Engineer: The target is large ribosomal subunit protein bL21: MYAVVKTGGKQYKVAAGEKLKVEQIPADVGAEITLDQVLAVGAGDQLKVGAPLVSGAAVKATVISHGRHDKVKIFKMRRRKHYQKHQGHRQNYTELRIDSIVA

The starting binder is a nanobody: QVQLQESGGGLVQPGGSLRLSCAASGFTSDDLWDSWVRQAPGEGREWVSVIFGAIDLTYYVDSVKGRFTIARDNVKNTLYLLMDSLKSDDTAVYYCAKIAYDYYGRIELYWGQGTQVTVSS

Here is the predicted structure of the unmutated complex.
Amino acid sequence: MYAVVKTGGKQYKVAAGEKLKVEQIPADVGAEITLDQVLAVGAGDQLKVGAPLVSGAAVKATVISHGRHDKVKIFKMRRRKHYQKHQGHRQNYTELRIDSIVA
Amino acid sequence: QVQLQESGGGLVQPGGSLRLSCAASGFTSDDLWDSWVRQAPGEGREWVSVIFGAIDLTYYVDSVKGRFTIARDNVKNTLYLLMDSLKSDDTAVYYCAKIAYDYYGRIELYWGQGTQVTVSS
Repeated sequence: MYAVVKTGGKQYKVAAGEKLKVEQIPADVGAEITLDQVLAVGAGDQLKVGAPLVSGAAVKATVISHGRHDKVKIFKMRRRKHYQKHQGHRQNYTELRIDSIVA
Repeated sequence: QVQLQESGGGLVQPGGSLRLSCAASGFTSDDLWDSWVRQAPGEGREWVSVIFGAIDLTYYVDSVKGRFTIARDNVKNTLYLLMDSLKSDDTAVYYCAKIAYDYYGRIELYWGQGTQVTVSS
């Protein structure tokens, strides 16, 4: 069984026992959270699609850690672009363990 | 204003092919998924195919696997359903459906007007 969930502006295909890093969630390490923006739930050959969300579906997860993503490696060319001041930002993330999918 | 417009339906013989199109306009750039849904006379709606473009995931109902292909052209903002080896059981009104954010940031389901597909000898 898997679910397609949306959190922090991104979609993820998740199953129980998996770990994933998502946009930072303001919860303590060890807290149980619920991801309730479930777009679909798949079981075997079948898919239940939300209209717009799958009613009564939720993904239960436990916060494992918080962190920052490593700075994105930027290929540094000769200084033809040196006047650009924007570089990739380190974004805060929350690592979750997926405990169960309630469908 | 958000709009979905289907086209490409018609009358076709068994074994024939059709390509359905769904032109989308007025949506923001944040598409959640796109789909084709069909409704035969006297029956409920059936999800035929779904595409989650952001995670490269597609779904087909068993009765159309190997015969139908869902595809999306992000440049033209158009969803397609390529239907091959059509059967009389495929006769239905076909709707495109899209989940997207509305003006207020809510997740909403949008429907097109539908296009008739008739498979008859």

Where do they meet?

Analyst: The target offers a hydrophobic patch, with Val4, Leu39, Ala40, Leu47 and Val49 on strands and Ala51, Pro52 and Leu53 in a loop. The site also includes Tyr2, Gln11 and the charged Lys6, Lys13 and Asp45. All structures and binding outcomes here are computed predictions, not measurements. Numbering runs sequentially along each chain, without an antibody scheme.

Engineer: Take the binder changes Leu32 to His in CDR1, Phe52 to Val in CDR2 and Leu109 to Phe in CDR3.

Analyst: That candidate is a poorer predicted binder. Originally, Leu32 meets target Lys6, Leu39 and Gln11, Phe52 covers Val4 and Ala40, and Leu109 touches Ala51. The new pose is uncertain, and no single change can be blamed.

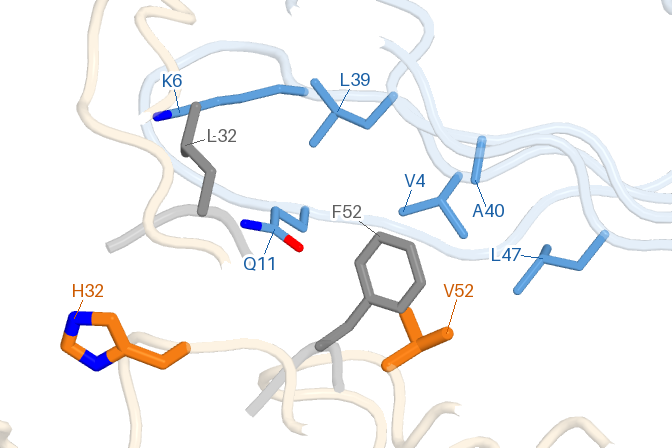
Phe52 to Val and Leu32 to His near target Val4, Lys6, Leu39 and Ala40, with old side chains gray, new ones orange and target residues blue. These views use one predicted model apiece and draw its polar contacts as dashes; the text goes by what most predictions agree on, which may be fewer bonds.

Engineer: What about Leu109 to Met alone?

Analyst: It is predicted to be harmless, without benefit, so the start remains the running best. Met keeps the nonpolar contact with target Ala51. New contacts elsewhere, including a salt bridge from binder Lys65 to target Asp45, bring no net gain.

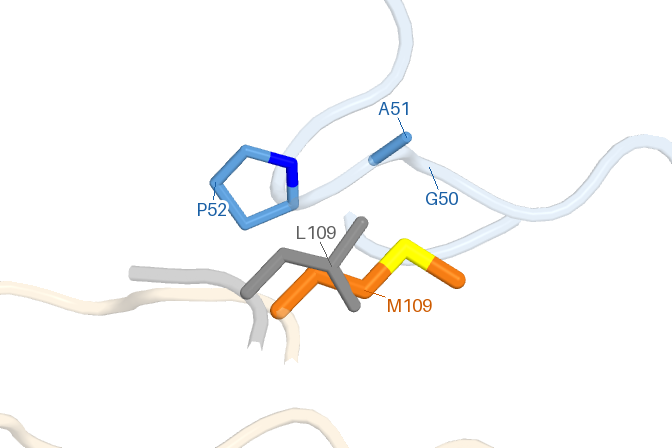
Leu109 to Met beside target Gly50, Ala51 and Pro52.

Engineer: And Ile107 to Pro, in CDR3?

Analyst: Predicted binding is about level. Ile rests against target Pro52 and Leu53, while Pro reaches only Pro52. The Lys65 salt bridge appears again and may compensate.

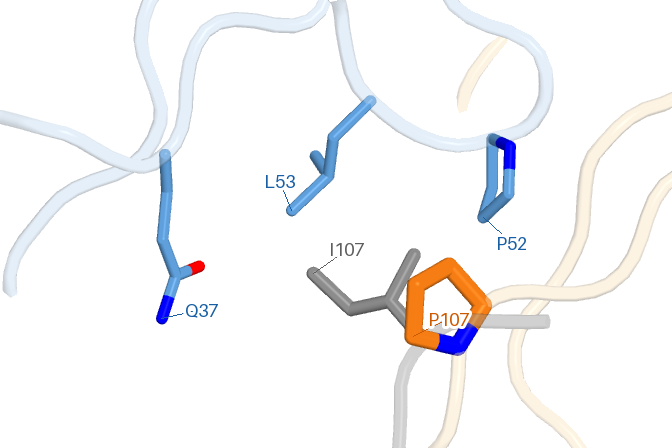
Ile107 to Pro near target Gln37, Pro52 and Leu53.

Engineer: Next door, Glu108 to Phe?

Analyst: The prediction hardly moves. Glu only grazes target Pro52, and Phe finds no lasting partner, so the ring probably has little to cover.

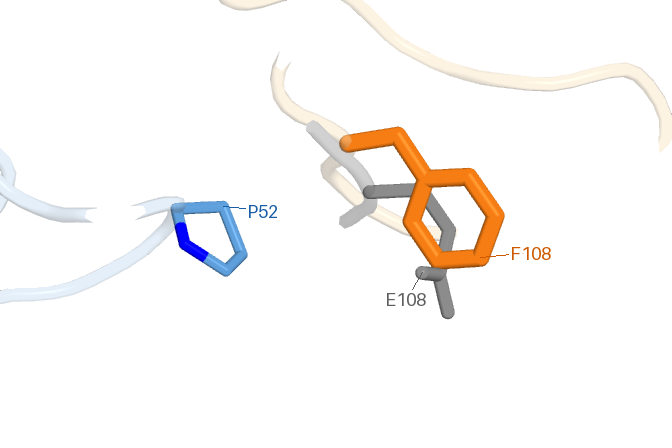
Glu108 to Phe with target Pro52.

Engineer: How about Ile55 to Pro in CDR2, with Leu109 to His?

Analyst: Together they are predicted to be harmful. Ile55 lies against target Val4 and Gln11, and Leu109 against Ala51, but their replacements cannot be placed reliably. Proline might distort the loop, or polar His might suit Ala51 poorly.

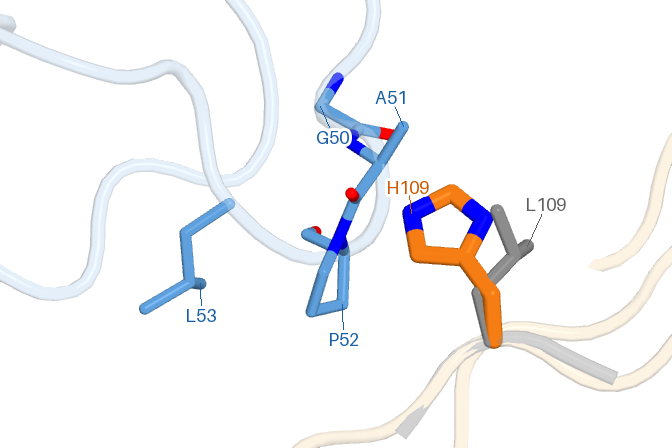
Leu109 to His near target Ala51 and Pro52, with the candidate laid onto the earlier pose.

Engineer: Leu57 to Gln, also in CDR2?

Analyst: This gives a poorer predicted binder. Leu only brushes target Tyr2 and Val4, and the candidate has no dependable pose, so contacts explain little. A polar amide may be unwelcome beside those side chains.

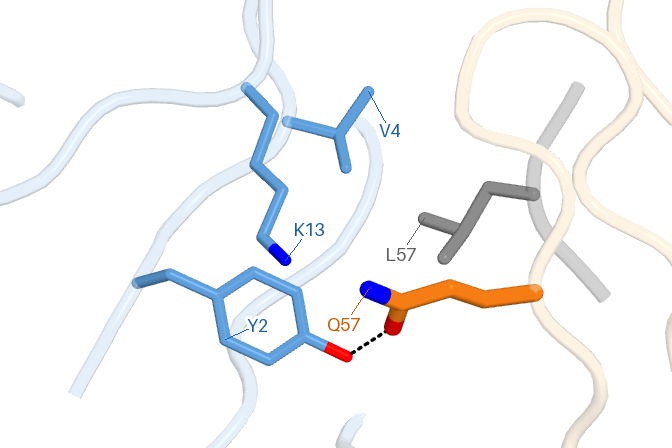
Leu57 to Gln near target Tyr2, Val4 and Lys13.

Engineer: Leu32 to Gln, together with Ile99 to Phe in CDR3?

Analyst: The pair is predicted to be harmful. It replaces aliphatic residues that meet target Lys6 and Leu39, and Pro52, respectively, and the resulting arrangement is unclear. Both candidates with a polar residue at 32 fare worse, though neither isolates that change.

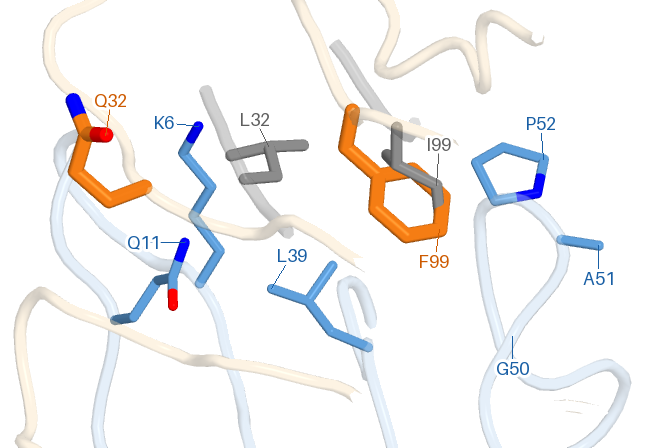
Ile99 to Phe and Leu32 to Gln near target Lys6, Gln11, Leu39 and Pro52.

Engineer: What does Ile55 to Phe do?

Analyst: It makes a poorer predicted binder. The place Ile occupies against target Val4 and Gln11 may be shaped for a branched chain and not a ring, but there is no trustworthy pose to confirm that.

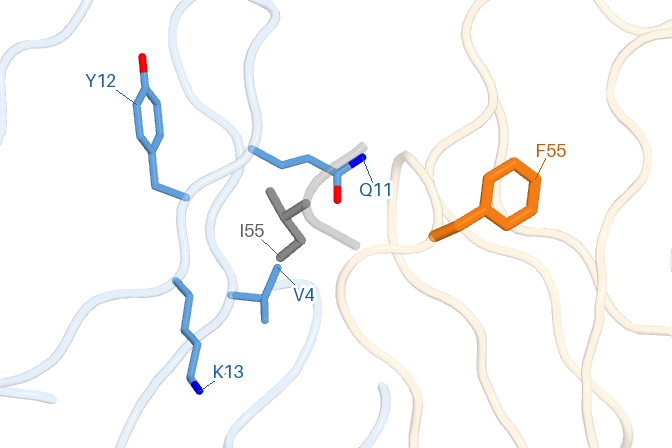
Ile55 to Phe, laid onto the earlier pose, near target Val4, Gln11, Tyr12 and Lys13.

Engineer: Suppose Phe52 to Tyr, Ile107 to Leu and Leu109 to Val come together.

Analyst: They are predicted to be harmless, but no better. Tyr still covers target Val4 and Ala40, Leu keeps Pro52 and Leu53, and Val touches Pro52 as well as Ala51. Each retains its aromatic or aliphatic character, which probably preserves the fit.

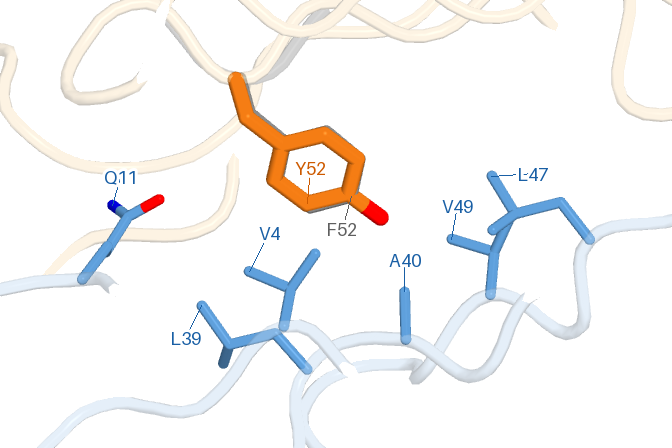
Phe52 to Tyr near target Val4, Ala40 and Leu47.

Engineer: And Phe52 to Val, Tyr59 to Phe and Ile99 to Leu?

Analyst: That combination is predicted to be harmful. The original residues meet target Val4 and Ala40, Leu47, and Pro52, respectively, while the new contacts are uncertain. Val52 recurs in poorer candidates and may be too small, but it never appears alone.

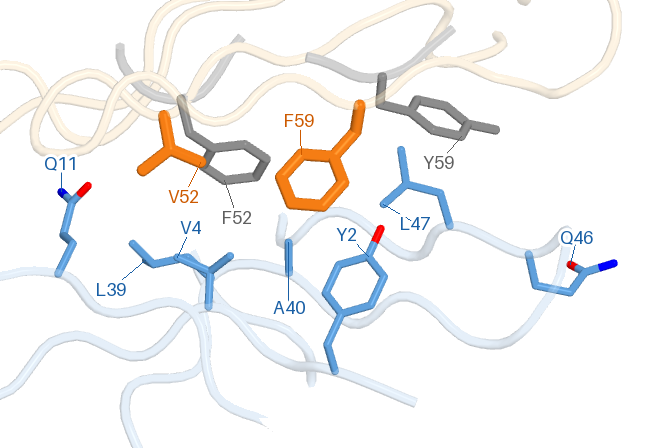
Phe52 to Val and Tyr59 to Phe near target Val4, Ala40, Gln46 and Leu47.

Engineer: Asp31 to Glu, in CDR1?

Analyst: Predicted binding is essentially unchanged, and the start is still the running best. Asp scarcely reaches target Gln11, whereas Glu makes a backbone hydrogen bond to it. Asp makes that bond in other candidates, so the longer side chain seems unnecessary.

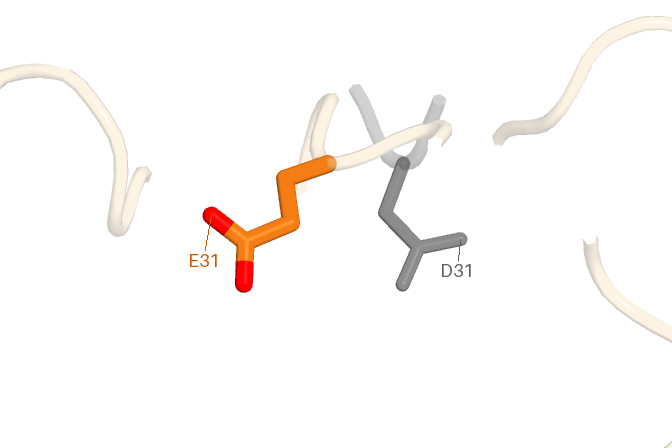
Asp31 to Glu, with no target residue close enough to be drawn.

Engineer: What about Ile107 to Met?

Analyst: This is a better predicted binder and becomes the running best. Met keeps target Pro52, gives up Leu53 and reaches Lys6 and Leu39. Its flexible, unbranched chain probably helps it span from the target's loop to the strands.

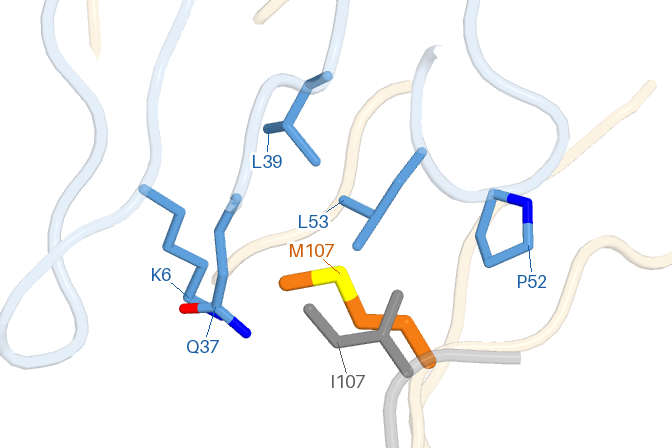
Ile107 to Met among target Lys6, Leu39, Pro52 and Leu53.

Engineer: On that background, Trp33 to His in CDR1?

Analyst: It is predicted to be helpful and is carried forward. Trp lies against target Leu39 and Val49, while His only skims Val49 and Gly50. The backbone hydrogen bond to target Gln11 also shifts from binder Asp31 to Leu32. Reduced packing does not explain the gain, although a smaller ring might let the loop settle.

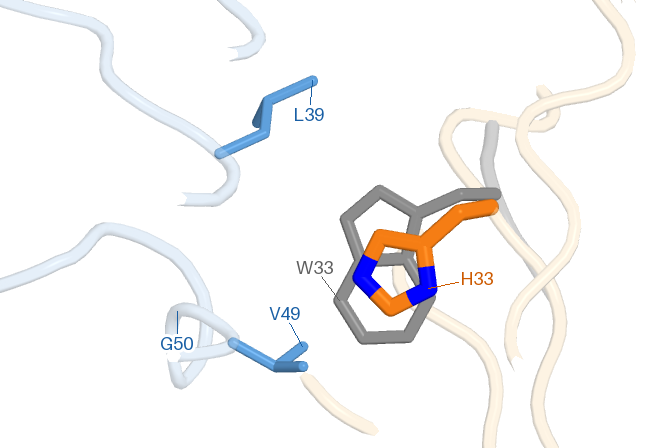
Trp33 to His beside target Leu39, Val49 and Gly50.

Engineer: Leu57 to Phe with Leu109 to Ala?

Analyst: The result is a better predicted binder, and both changes join the running best. Leu57 by now touches target Lys13, and Phe adds Tyr2 and Val4. Ala109 retains target Ala51, which binder framework residue Trp47 now also meets. The ring's wider coverage is a plausible cause, but the two effects cannot be separated.

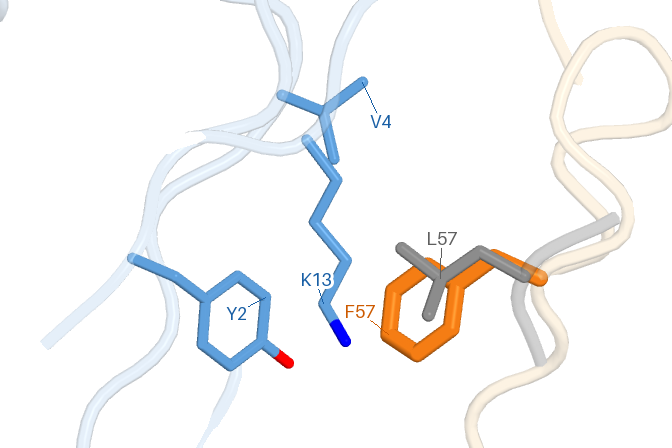
Leu57 to Phe beside target Tyr2, Val4 and Lys13.

Engineer: Phe52 to Trp, plus Tyr101 to Phe and Ala109 to Arg in CDR3?

Analyst: That is a far poorer predicted binder. Trp adds target Leu47 and Arg bonds to the Gly50 backbone, but Phe101 loses Tyr's hydrogen bond to Lys6. Binder Trp47, Val50 and Met107 also lose target Ala51, Val49 and Leu39, respectively. The missing hydroxyl, or extra bulk displacing neighbors, could be responsible.

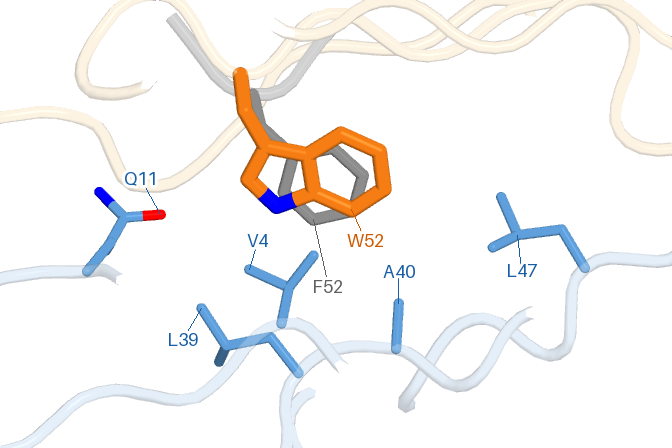
Phe52 to Trp near target Val4, Ala40 and Leu47.

Engineer: Gly53 to Glu in CDR2, with Tyr101 to Glu and Met107 to Ile?

Analyst: As a set they are predicted to be helpful, and all are kept. Glu101 replaces Tyr's hydrogen bond and packing with a salt bridge to the positively charged target Lys6. Glu53, like Gly, has no steady partner, and Ile107 keeps target Pro52 and Leu53 but loses Leu39. The charge pairing is the likeliest explanation, though it is not isolated.

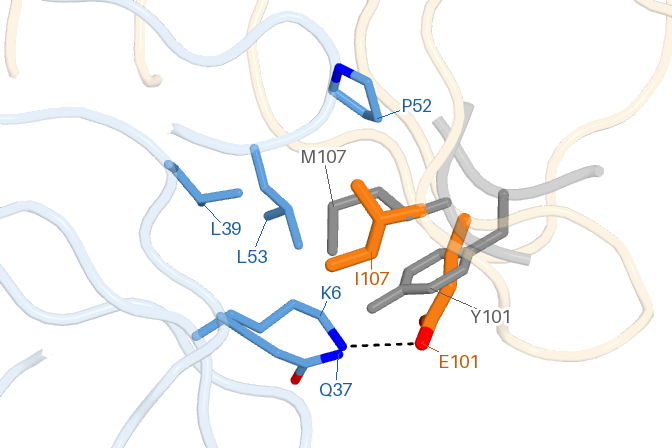
Met107 to Ile and Tyr101 to Glu near target Lys6, Leu39, Pro52 and Leu53.

Engineer: How does Phe52 to Leu fare?

Analyst: It is predicted to be very harmful. Leu keeps target Val4 but loses Ala40. Binder Phe57 also parts from Val4, His33 from Leu39, and Leu32 loses its bond to Gln11, despite some new contacts elsewhere. This suggests that the flat ring seats the surrounding interface in a way hydrophobicity alone cannot.

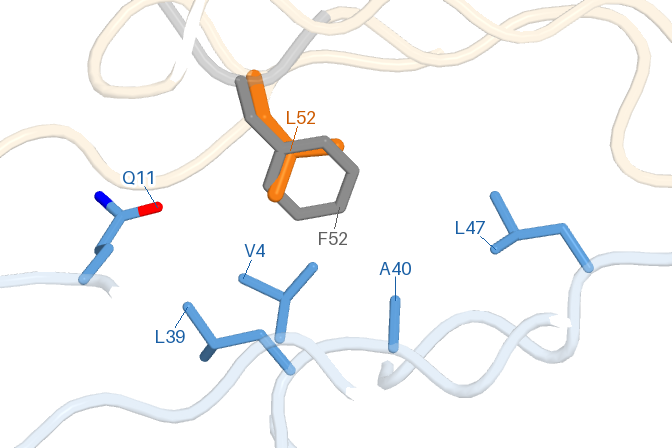
Phe52 to Leu near target Val4, Gln11, Leu39 and Ala40.

Engineer: And Tyr59 to Phe alone, in CDR2?

Analyst: The change is predicted to be harmless, with no gain, so Tyr stays. Phe loses the hydrogen bond to the target's Asp45 backbone but still lies against Gln46 and Leu47. The hydroxyl appears dispensable.

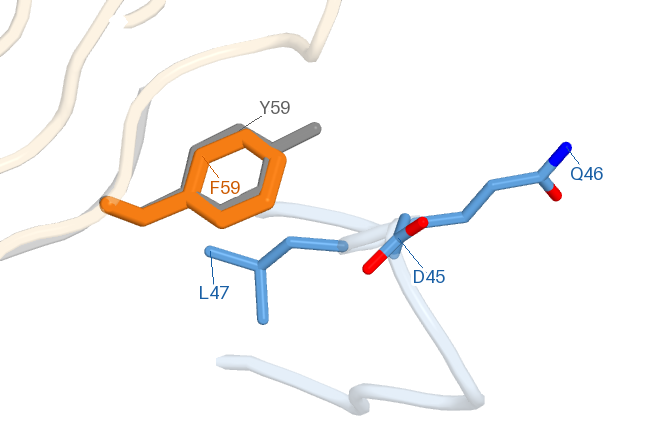
Tyr59 to Phe beside target Asp45, Gln46 and Leu47.

Engineer: Which candidate is best overall?

Analyst: The one carrying Trp33 to His, Gly53 to Glu, Leu57 to Phe, Tyr101 to Glu and Leu109 to Ala. It is a far better predicted binder than the start, with a confidently modelled interface.

Its sequence is: QVQLQESGGGLVQPGGSLRLSCAASGFTSDDLHDSWVRQAPGEGREWVSVIFEAIDFTYYVDSVKGRFTIARDNVKNTLYLLMDSLKSDDTAVYYCAKIAEDYYGRIEAYWGQGTQVTVSS

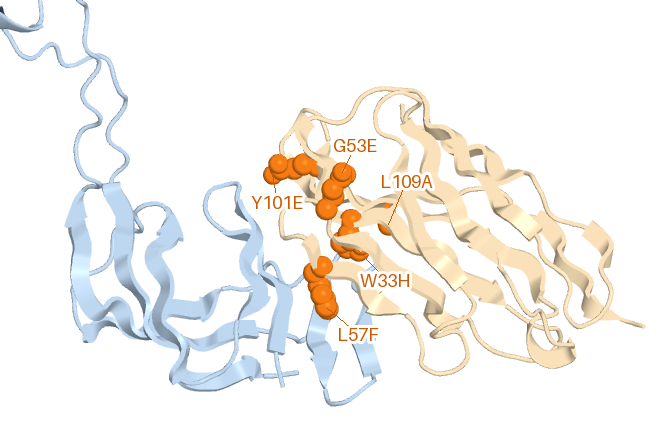
The whole final complex, with the target pale blue, the binder pale orange and side chains that differ from the start as orange spheres.

Engineer: So what does this target want from a binder?

Analyst: The predictions favor well-fitted hydrophobic cover with a charge partner alongside. Binder position 52 needs a ring over target Val4 and Ala40: Phe, with Tyr tolerated in combination. Ile55 suits target Val4 and Gln11, and either Tyr or Phe at 59 covers Gln46 and Leu47. Combined changes support Phe57 against target Tyr2, Val4 and Lys13, Glu101 opposite Lys6, and keeping Leu32 against Lys6 and Leu39.

Nonpolar binder residues at 99, 107 and 109 cover the target loop from Ala51 to Leu53, with some freedom of size at 107 and 109. His is preferred to Trp at 33. The predictions argue directly against Leu at 52, Phe at 55 and Gln at 57. Less certainly, because other changes accompany them, they discourage Val or Trp at 52, polar residues at 32, Pro at 55, and rings or Arg at 109.